Substitutions in a nanobody designed against an O-methyltransferase

The target is an O-methyltransferase: MTPGGEHLDPAATWDAVDAYFAPLVGEDDVLAAASARARAAGLPEIQVSPAQGRLLQLLALATGARRVLEVGTLGGYSTIWLARALPPDGVLVTCEIDAAHAAVARESLAEAGLAGVADVVLGPAANTLRRLVDEGVEPFDLVFVDADKPSNPVYLDLAVRLSRPGTLVVVDNTVRGGAVADAESTDPNVLGVRDMVDRIVADPRLDATAVQTVGSKGYDGFVLARVR

The starting nanobody, numbered sequentially along the chain: QLQLVESGGGLVQAGGSLRLSCTASGSASRMGWFRQGPGKEREFVAVIIIEDGSTYYVDSVKGRFTISRDNAKNTLYLQMNSLKSEDTAVYYCAALGDGRKYTYYWGKGTRVTVSS

The two are predicted to dock like this:
């Protein structure tokens, strides 16, 4: 690909680069079937790209994760990538508010052989996370936040309370096509992300960075934090 | 602590049937069966979701194995029909406990040997 020289058609370049790396990413038929099942059931096609899903899996593997928390299941695409990194007796807890989405995700996880590892919990994520805190569950090794952005500050707080030193927290969709830099924004999604970032900056327990991404899903990015 | 006690394992001829049982001492959000064959990693076999009764199976056992639960006895069953030599394994009852740990609890396992 021609870096920088294709500014007149950047989306086509991003697609071409994602296509070039697809064999490296290694999306298999089970993952493709999960996307197809979600599409057939009318779910929005807003799941992570294959490369982003693989990144999550590699983060889980690199940290030796045994316990993973996901906020926002949708159809279970990212859930499969994450759950495949876990030992058979590992635990993935994923939160989904929509019953139809949860049903699709459970079916896809079962088809992937992951129903014994992954638990799709129906209900508002904040309620589920608060219950887990109150019950004193064992901490999670990796947390992936990918749900409603105005609630990100709440999800971050609860995630840290469900963490241990060394836990990674990944928060998706934090660049917002660049809008996150707009101090004058009134968009609740942008405000939620900006509030979360302010809290991370002020929190001595967190080491964090942000990564901007481009690709088949357009321009966005994520925050990666580690709990000290 | 959630305690799980399996029974029903044994030696059986290929093509035969066995029924495994697992009695649980407490509540769980899901219960299931895993197995570990000689020299292999532990693998998922079947699970039942307690909330809605949904069941899921690994492809290799679909149509041959049936997971079920007797709520009154708090007992999980695995009916294994048309057994094959590759089904030889130690079968473990597992439960994802409600509440505190969100941790799988495991039985000690029951051995199933399928002979020709």
């Amino acid at each position: 690909m021609t870096p920088g020289g294709e500014h007149l058609d950047p989306a086509a370049t991003w697609d071409a680069v994602d296509a070039y790396f697809a064999p490296l990413v290694g999306e298999d038929d089970v993952l493709a079937a999960a996307s197809a099942r979600a599409r057939a059931a009318g779910l929005p096609e807003i799941q992570v790209s294959p490369a982003q899903g693989r990144l999550l899996q590699l983060l889980a593997l690199a940290t030796g994760a045994r316990r993973v928390l996901e906020v926002g299941t949708l159809g279970g695409y990212s859930t499969i990538w994450l759950a495949r990194a876990l030992p058979p007796d590992g635990v993935l807890v994923t939160c989904e508010i929509d019953a139809a989405h949860a049903a699709v995700a459970r079916e896809s996880l079962a088809e992937a052989g992951l129903a014994g590892v992954a638990d799709v919990v129906l209900g508002p994520a904040a309620n589920t996370l608060r219950r887990l805190v109150d019950e004193g569950v064992e901490p999670f090794d990796l947390v992936f936040v990918d749900a409603d952005k105005p609630s990100n500050p709440v999800y971050l707080d609860l995630a840290v309370r469900l963490s241990r030193p060394g836990t990674l927290v990944v928060v998706d969709n934090t660049v917002r096509g660049g809008a996150v830099a707009d101090a004058e924004s009134t968009d609740p999604n942008v405000l939620g992300v900006r509030d979360m970032v302010d809290r991370i900056v002020a929190d001595p327990r967190l080491d964090a960075t942000a990564v901007q991404t481009v690709g088949s899903k357009g321009y966005d990015g994520f925050v990666l934090a580690r709990v000290r | 602590q959630l305690q799980l006690v399996e029974s029903g394992g044994g030696l059986v001829q290929a093509g035969g049937s066995l029924r495994l049982s697992c009695t649980a001492s407490g509540s769980a959000s899901r219960m299931g069966w895993f197995r570990q064959g000689p020299g292999k990693e532990r693998e998922f076999v079947a699970v039942i979701i307690i909330e809605d009764g949904s069941t899921y199976y690994v492809d290799s056992v679909k149509g041959r194995f049936t997971i079920s639960r007797d709520n009154a006895k708090n007992t999980l069953y695995l009916q294994m029909n048309s057994l094959k030599s590759e089904d030889t394994a130690v079968y473990y009852c597992a439960a994802l406990g409600d509440g505190r740990k969100y941790t799988y609890y495991w039985g000690k396992g029951t051995r199933v040997t399928v002979s020709s």

All structures and outcomes here come from computation, and none has been measured experimentally.

The first candidate carries S29R and R30I in the binder's CDR1 and is predicted to boost binding greatly. Ser29 only grazes the target's Asp119, a strand residue, whereas Arg29 lies against it and forms a salt bridge. Ile30 still touches Asp119 but gives up Arg30's salt bridge and its hydrogen bonds to the target backbone at Ala115 and Ala118. Elsewhere, binder Asp52 pairs with target Arg106, binder Arg100 bonds to target Gly136, and binder Tyr102 reaches target Val137. Moving the charge may let the whole nanobody settle better. This becomes the incumbent.

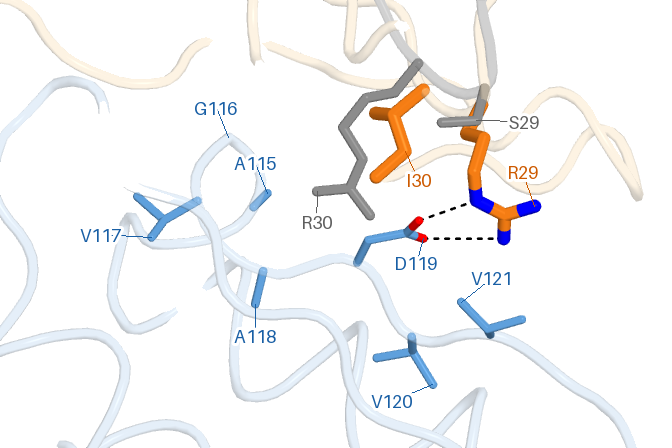
S29R and R30I near target Ala115, Ala118 and Asp119, with old side chains gray, new ones orange and target residues blue. Only one of the repeated predictions is pictured each time, with dashes for its possible hydrogen bonds; some don't hold up in repeat predictions, and the text doesn't count them.

With I49W in CDR2 and Y102T in CDR3, the nanobody is far less likely to bind, by the model. Ile49 merely brushes target Arg106, but Tyr102 rests on the target's Val93, Leu132 and Val137 and hydrogen-bonds to Asp119. The candidate cannot be placed reliably; threonine is probably too short to do both jobs.

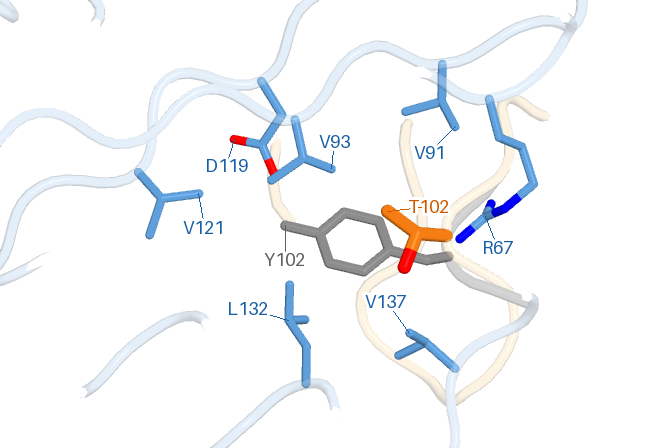
Y102T beside target Val93, Asp119, Leu132 and Val137.

Combining R29F with Y104L in CDR3 is predicted to be severely damaging. Phe29 cannot form the salt bridge and hardly meets target Asp119. Tyr104 covers the target loop at Gly116 and Val117 and bonds to the Gly116 backbone, while leucine keeps only the Val117 contact. Either loss could matter.

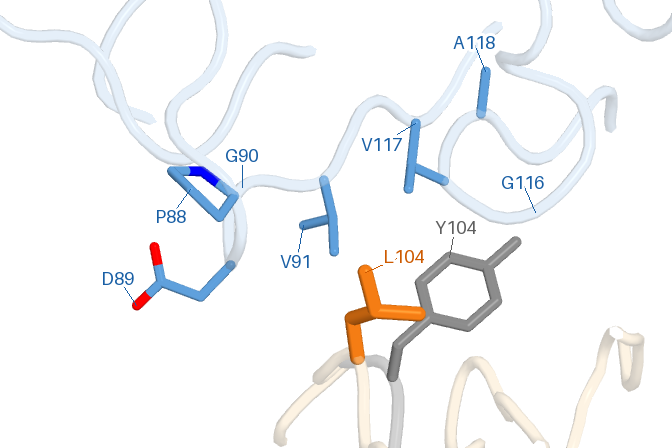
Y104L beside target Val91, Gly116 and Val117.

R29H, again with Y104L, is predicted to diminish binding sharply. Histidine, shorter than arginine and mostly uncharged, only skims target Asp119, and Leu104 has faint contact with target Pro88, Gly116 and Val117. Since both candidates share the leucine, the cost of losing Arg29 cannot be separated out.

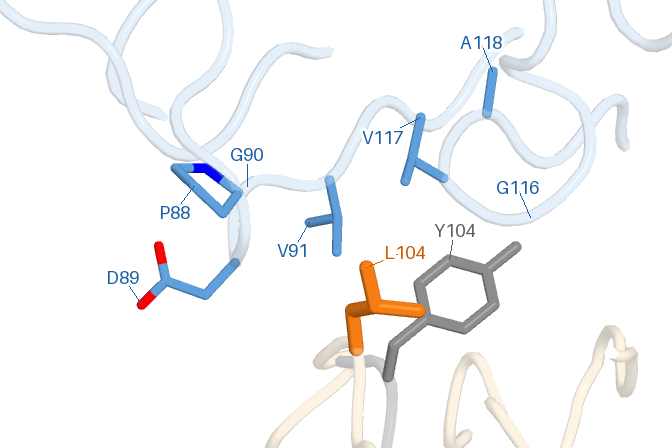
Y104L among target Pro88, Gly116 and Val117.

Next come Y56Q, just past CDR2, and R100M in CDR3, a pair predicted to be highly damaging. In the incumbent, Tyr56 lies along a target helix at Arg106, Glu107 and Ala110, and Arg100 hydrogen-bonds to the target backbone at Gly136 and Glu138. No dependable complex emerges, so the lost ring and lost charge are only plausible causes.

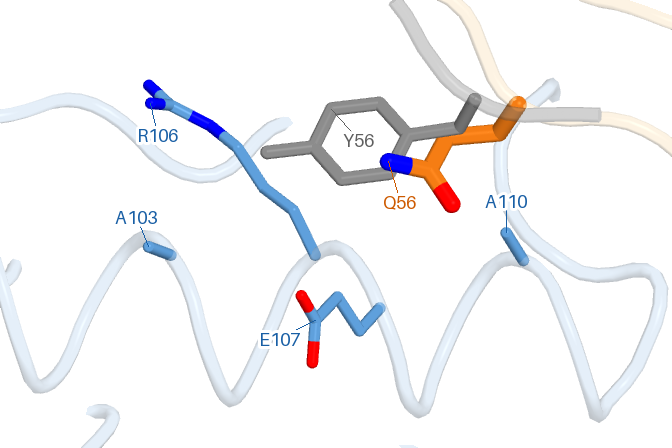
Y56Q at target Arg106, Glu107 and Ala110.

I30S with R100S leaves the design much less likely to bind, by the model. Two small serines replace side chains that meet target Asp119 and Gly136, respectively. That presumably thins the interface in two places, though the modelled arrangement is too uncertain to show it.

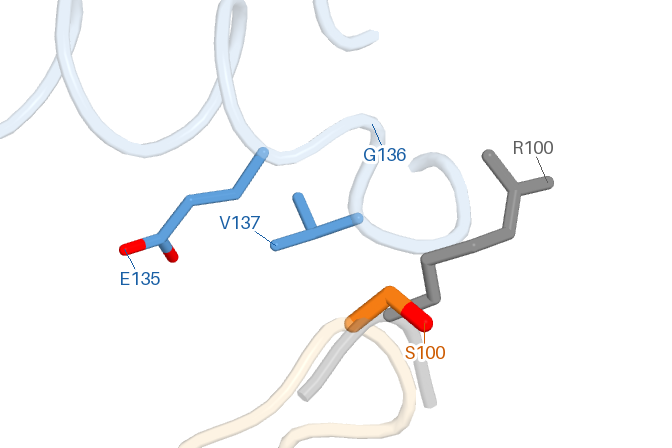
R100S near target Glu135, Gly136 and Val137.

S54G in CDR2 and Y56W together are predicted to diminish binding greatly. Ser54 has only glancing contact with target Arg106, and the new residues have no trustworthy placement. Glycine may loosen the binder's loop, or tryptophan may be too bulky for Tyr56's seat on the helix.

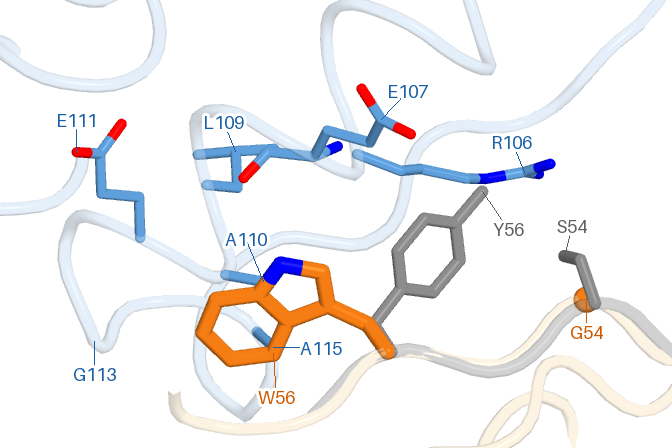
S54G and Y56W laid onto the incumbent's pose, beside target Arg106, Glu107 and Ala110.

The candidate with R100K and Y104F is more likely to bind, by the model. Lys100 drops the bond to target Gly136 but keeps the backbone-to-backbone bond with Glu138, along with a positive charge. Phe104, lacking a hydroxyl, loses the bond to target Gly116, yet still covers Gly116 and Val117 and adds Val91. A nonpolar ring seems to suit these valines, although neither substitution is tested alone. Both join Arg29 and Ile30 in the new incumbent.

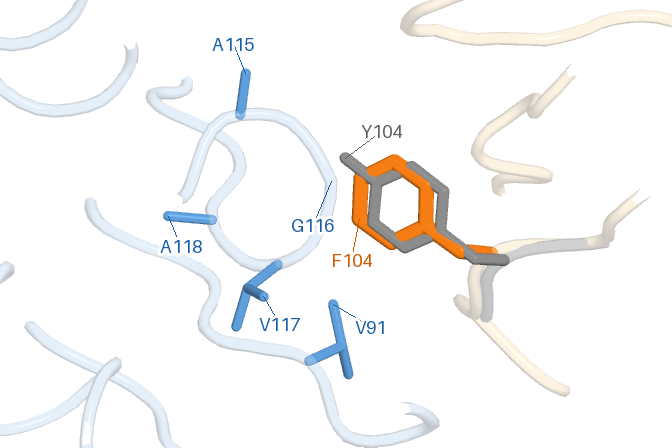
Y104F beside target Val91, Gly116 and Val117.

Against this incumbent, D52F in CDR2 plus Y102F is predicted to be very damaging. Phenylalanine can reproduce neither Asp52's salt bridge to target Arg106 nor Tyr102's side-chain hydrogen bond to target Asp119. These polar links may be important, but there is no credible model of the complex to confirm it.

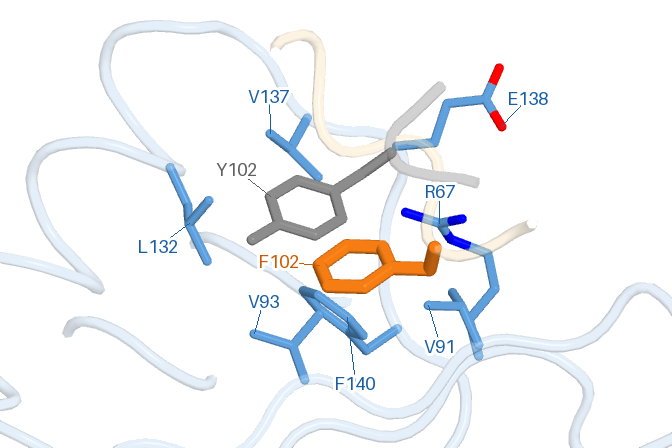
Y102F laid onto the incumbent's pose, among target Arg67, Val93, Leu132 and Val137.

Two CDR3 substitutions, L96R and F104L, are predicted to diminish binding steeply. Leu96 leans on target Asp119; arginine instead touches Val91 and Val117 and bonds to the backbone of Gly116 and Val117. Leu104 loses both target valines, and binder Tyr102 loses its backbone bond to target Arg67. The new hydrogen bonds apparently do not repay this disturbance.

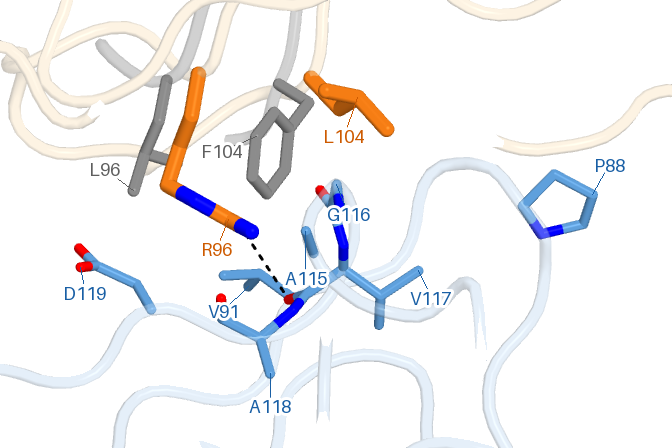
L96R and F104L around target Val91, Gly116, Val117 and Asp119.

Y56F with T103N in CDR3 makes the nanobody far less likely to bind, by the model. Phe56 touches the same helix residues as tyrosine, and Asn103 trades threonine's marginal contact with target Asp89 for a hydrogen bond to Glu138. These local contacts do not explain the result. Farther off, binder Arg29 no longer lies snugly against target Asp119 and Val121, which may signal a shifted fit.

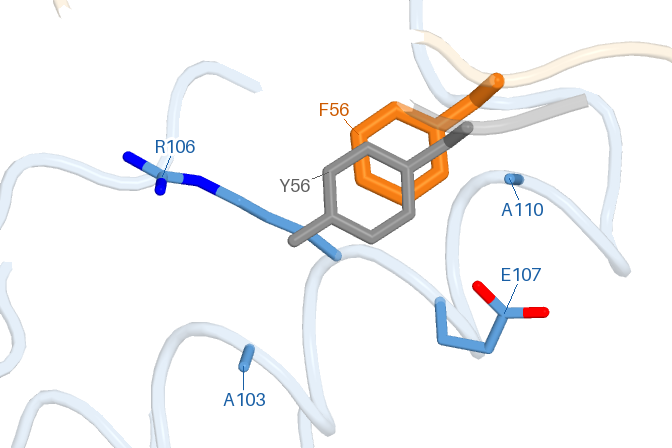
Y56F at target Arg106, Glu107 and Ala110.

The pairing of D52E and F104R is predicted to be strongly damaging. Glu52 preserves the salt bridge to target Arg106. Arg104 stays on target Gly116 and Val117 and bonds to the Pro88 backbone, but leaves Val91. A charge on this nonpolar patch is the likelier cause, though the longer acid may contribute.

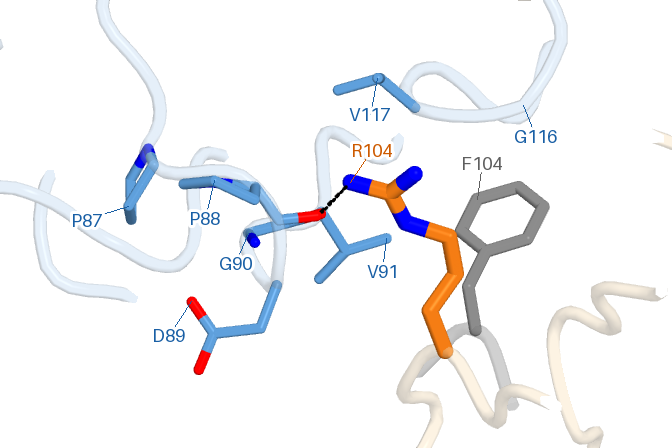
F104R near target Pro88, Val91, Gly116 and Val117.

E51Q in CDR2, together with Y102W, is predicted to diminish binding by a wide margin. Glutamine removes the charge that pairs Glu51 with target Arg106, and tryptophan puts a larger ring with no hydroxyl where Tyr102 meets target Asp119. Either might unseat the nanobody, whose position is left unresolved.

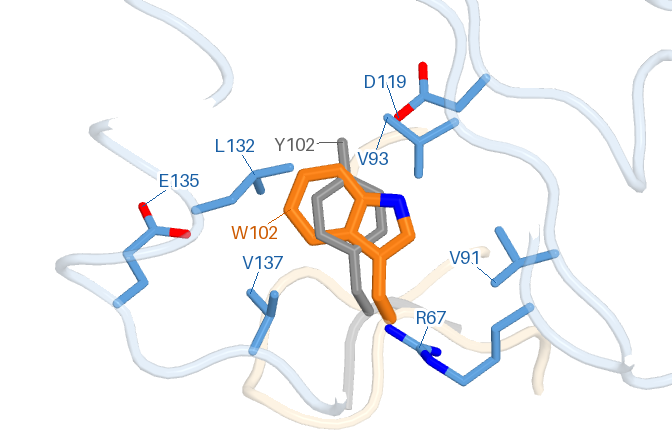
Y102W among target Val93, Asp119, Leu132 and Val137.

Carrying L96R and F104S, the design is much less likely to bind, by the model. Its contacts cannot be assigned with confidence. Both substitutions remove hydrophobic side chains, and serine is presumably too small to cover target Val91 and Val117 as Phe104 does.

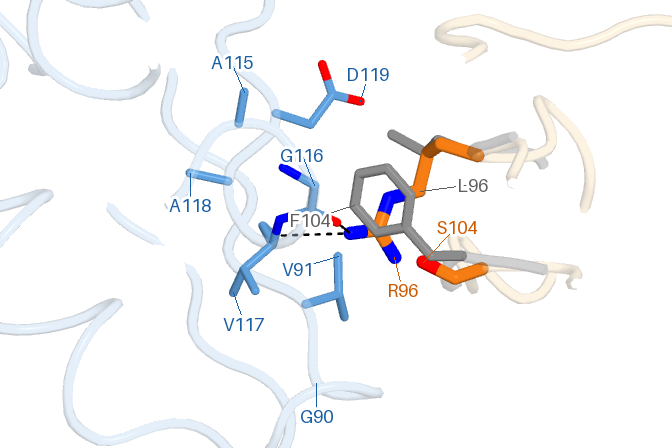
L96R and F104S near target Val91, Val117 and Asp119.

L96A and K100P are jointly predicted to be severely damaging. Alanine shortens the side chain resting on target Asp119, while proline stiffens the loop and lacks the amide hydrogen that Lys100 may use to bond with target Glu138. Without a reliable structure, both explanations remain inferences.

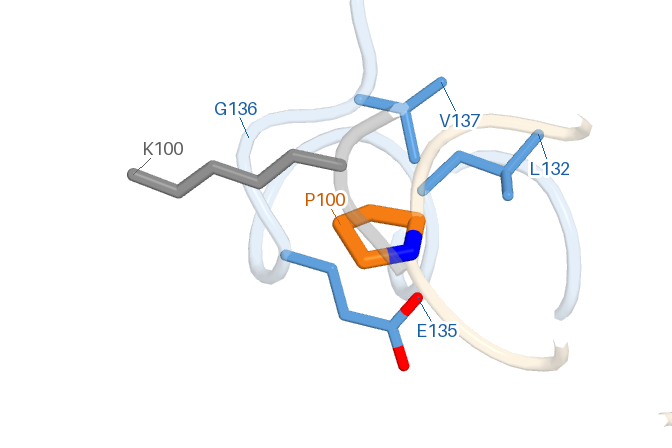
K100P laid onto the incumbent's pose, near target Glu135, Gly136 and Val137.

The best design overall is the incumbent carrying S29R, R30I, R100K and Y104F. By the model, it is far more likely to bind than the starting nanobody, and its interface is predicted with confidence.

Its sequence: QLQLVESGGGLVQAGGSLRLSCTASGSARIMGWFRQGPGKEREFVAVIIIEDGSTYYVDSVKGRFTISRDNAKNTLYLQMNSLKSEDTAVYYCAALGDGKKYTFYWGKGTRVTVSS

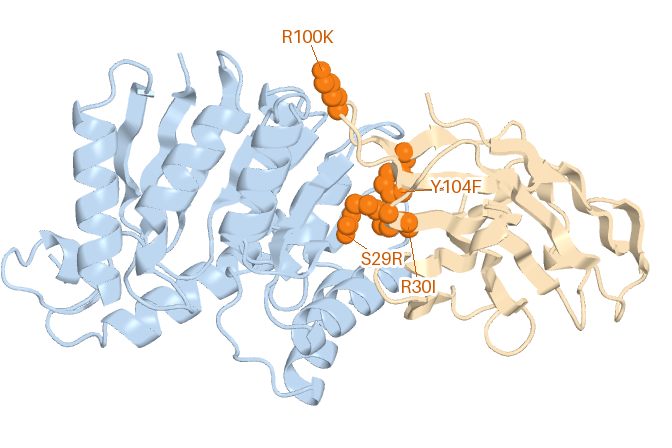
The whole final complex, with the target pale blue, the binder pale orange and the side chains changed by S29R, R30I, R100K and Y104F as orange spheres.

The predictions favor a binder that surrounds the target's Asp119, with Arg29 supplying a salt bridge, Ile30 and Leu96 nonpolar bulk, and Tyr102 a hydrogen bond. Aromatic rings cover the nearby hydrophobic surfaces: binder Tyr102 on target Val93, Leu132 and Val137, and binder Phe104 on target Val91 and Val117. Along the target helix, the favored design keeps Tyr56 and sets two acids, Glu51 and Asp52, against target Arg106. Basic residues at binder positions 100 and 101 hold target Glu138, through the backbone and a salt bridge respectively, while the backbone at 101 and 102 bonds to target Arg67.

The predictions argue against removing those charges, replacing Tyr56 or Tyr102 even with another aromatic, exchanging Leu96 for arginine or alanine, or giving up the ring at 104. Added hydrogen bonds do not appear to make up for lost close fit. Because every substitution comes with a partner, these preferences for individual positions are inferred from pairs.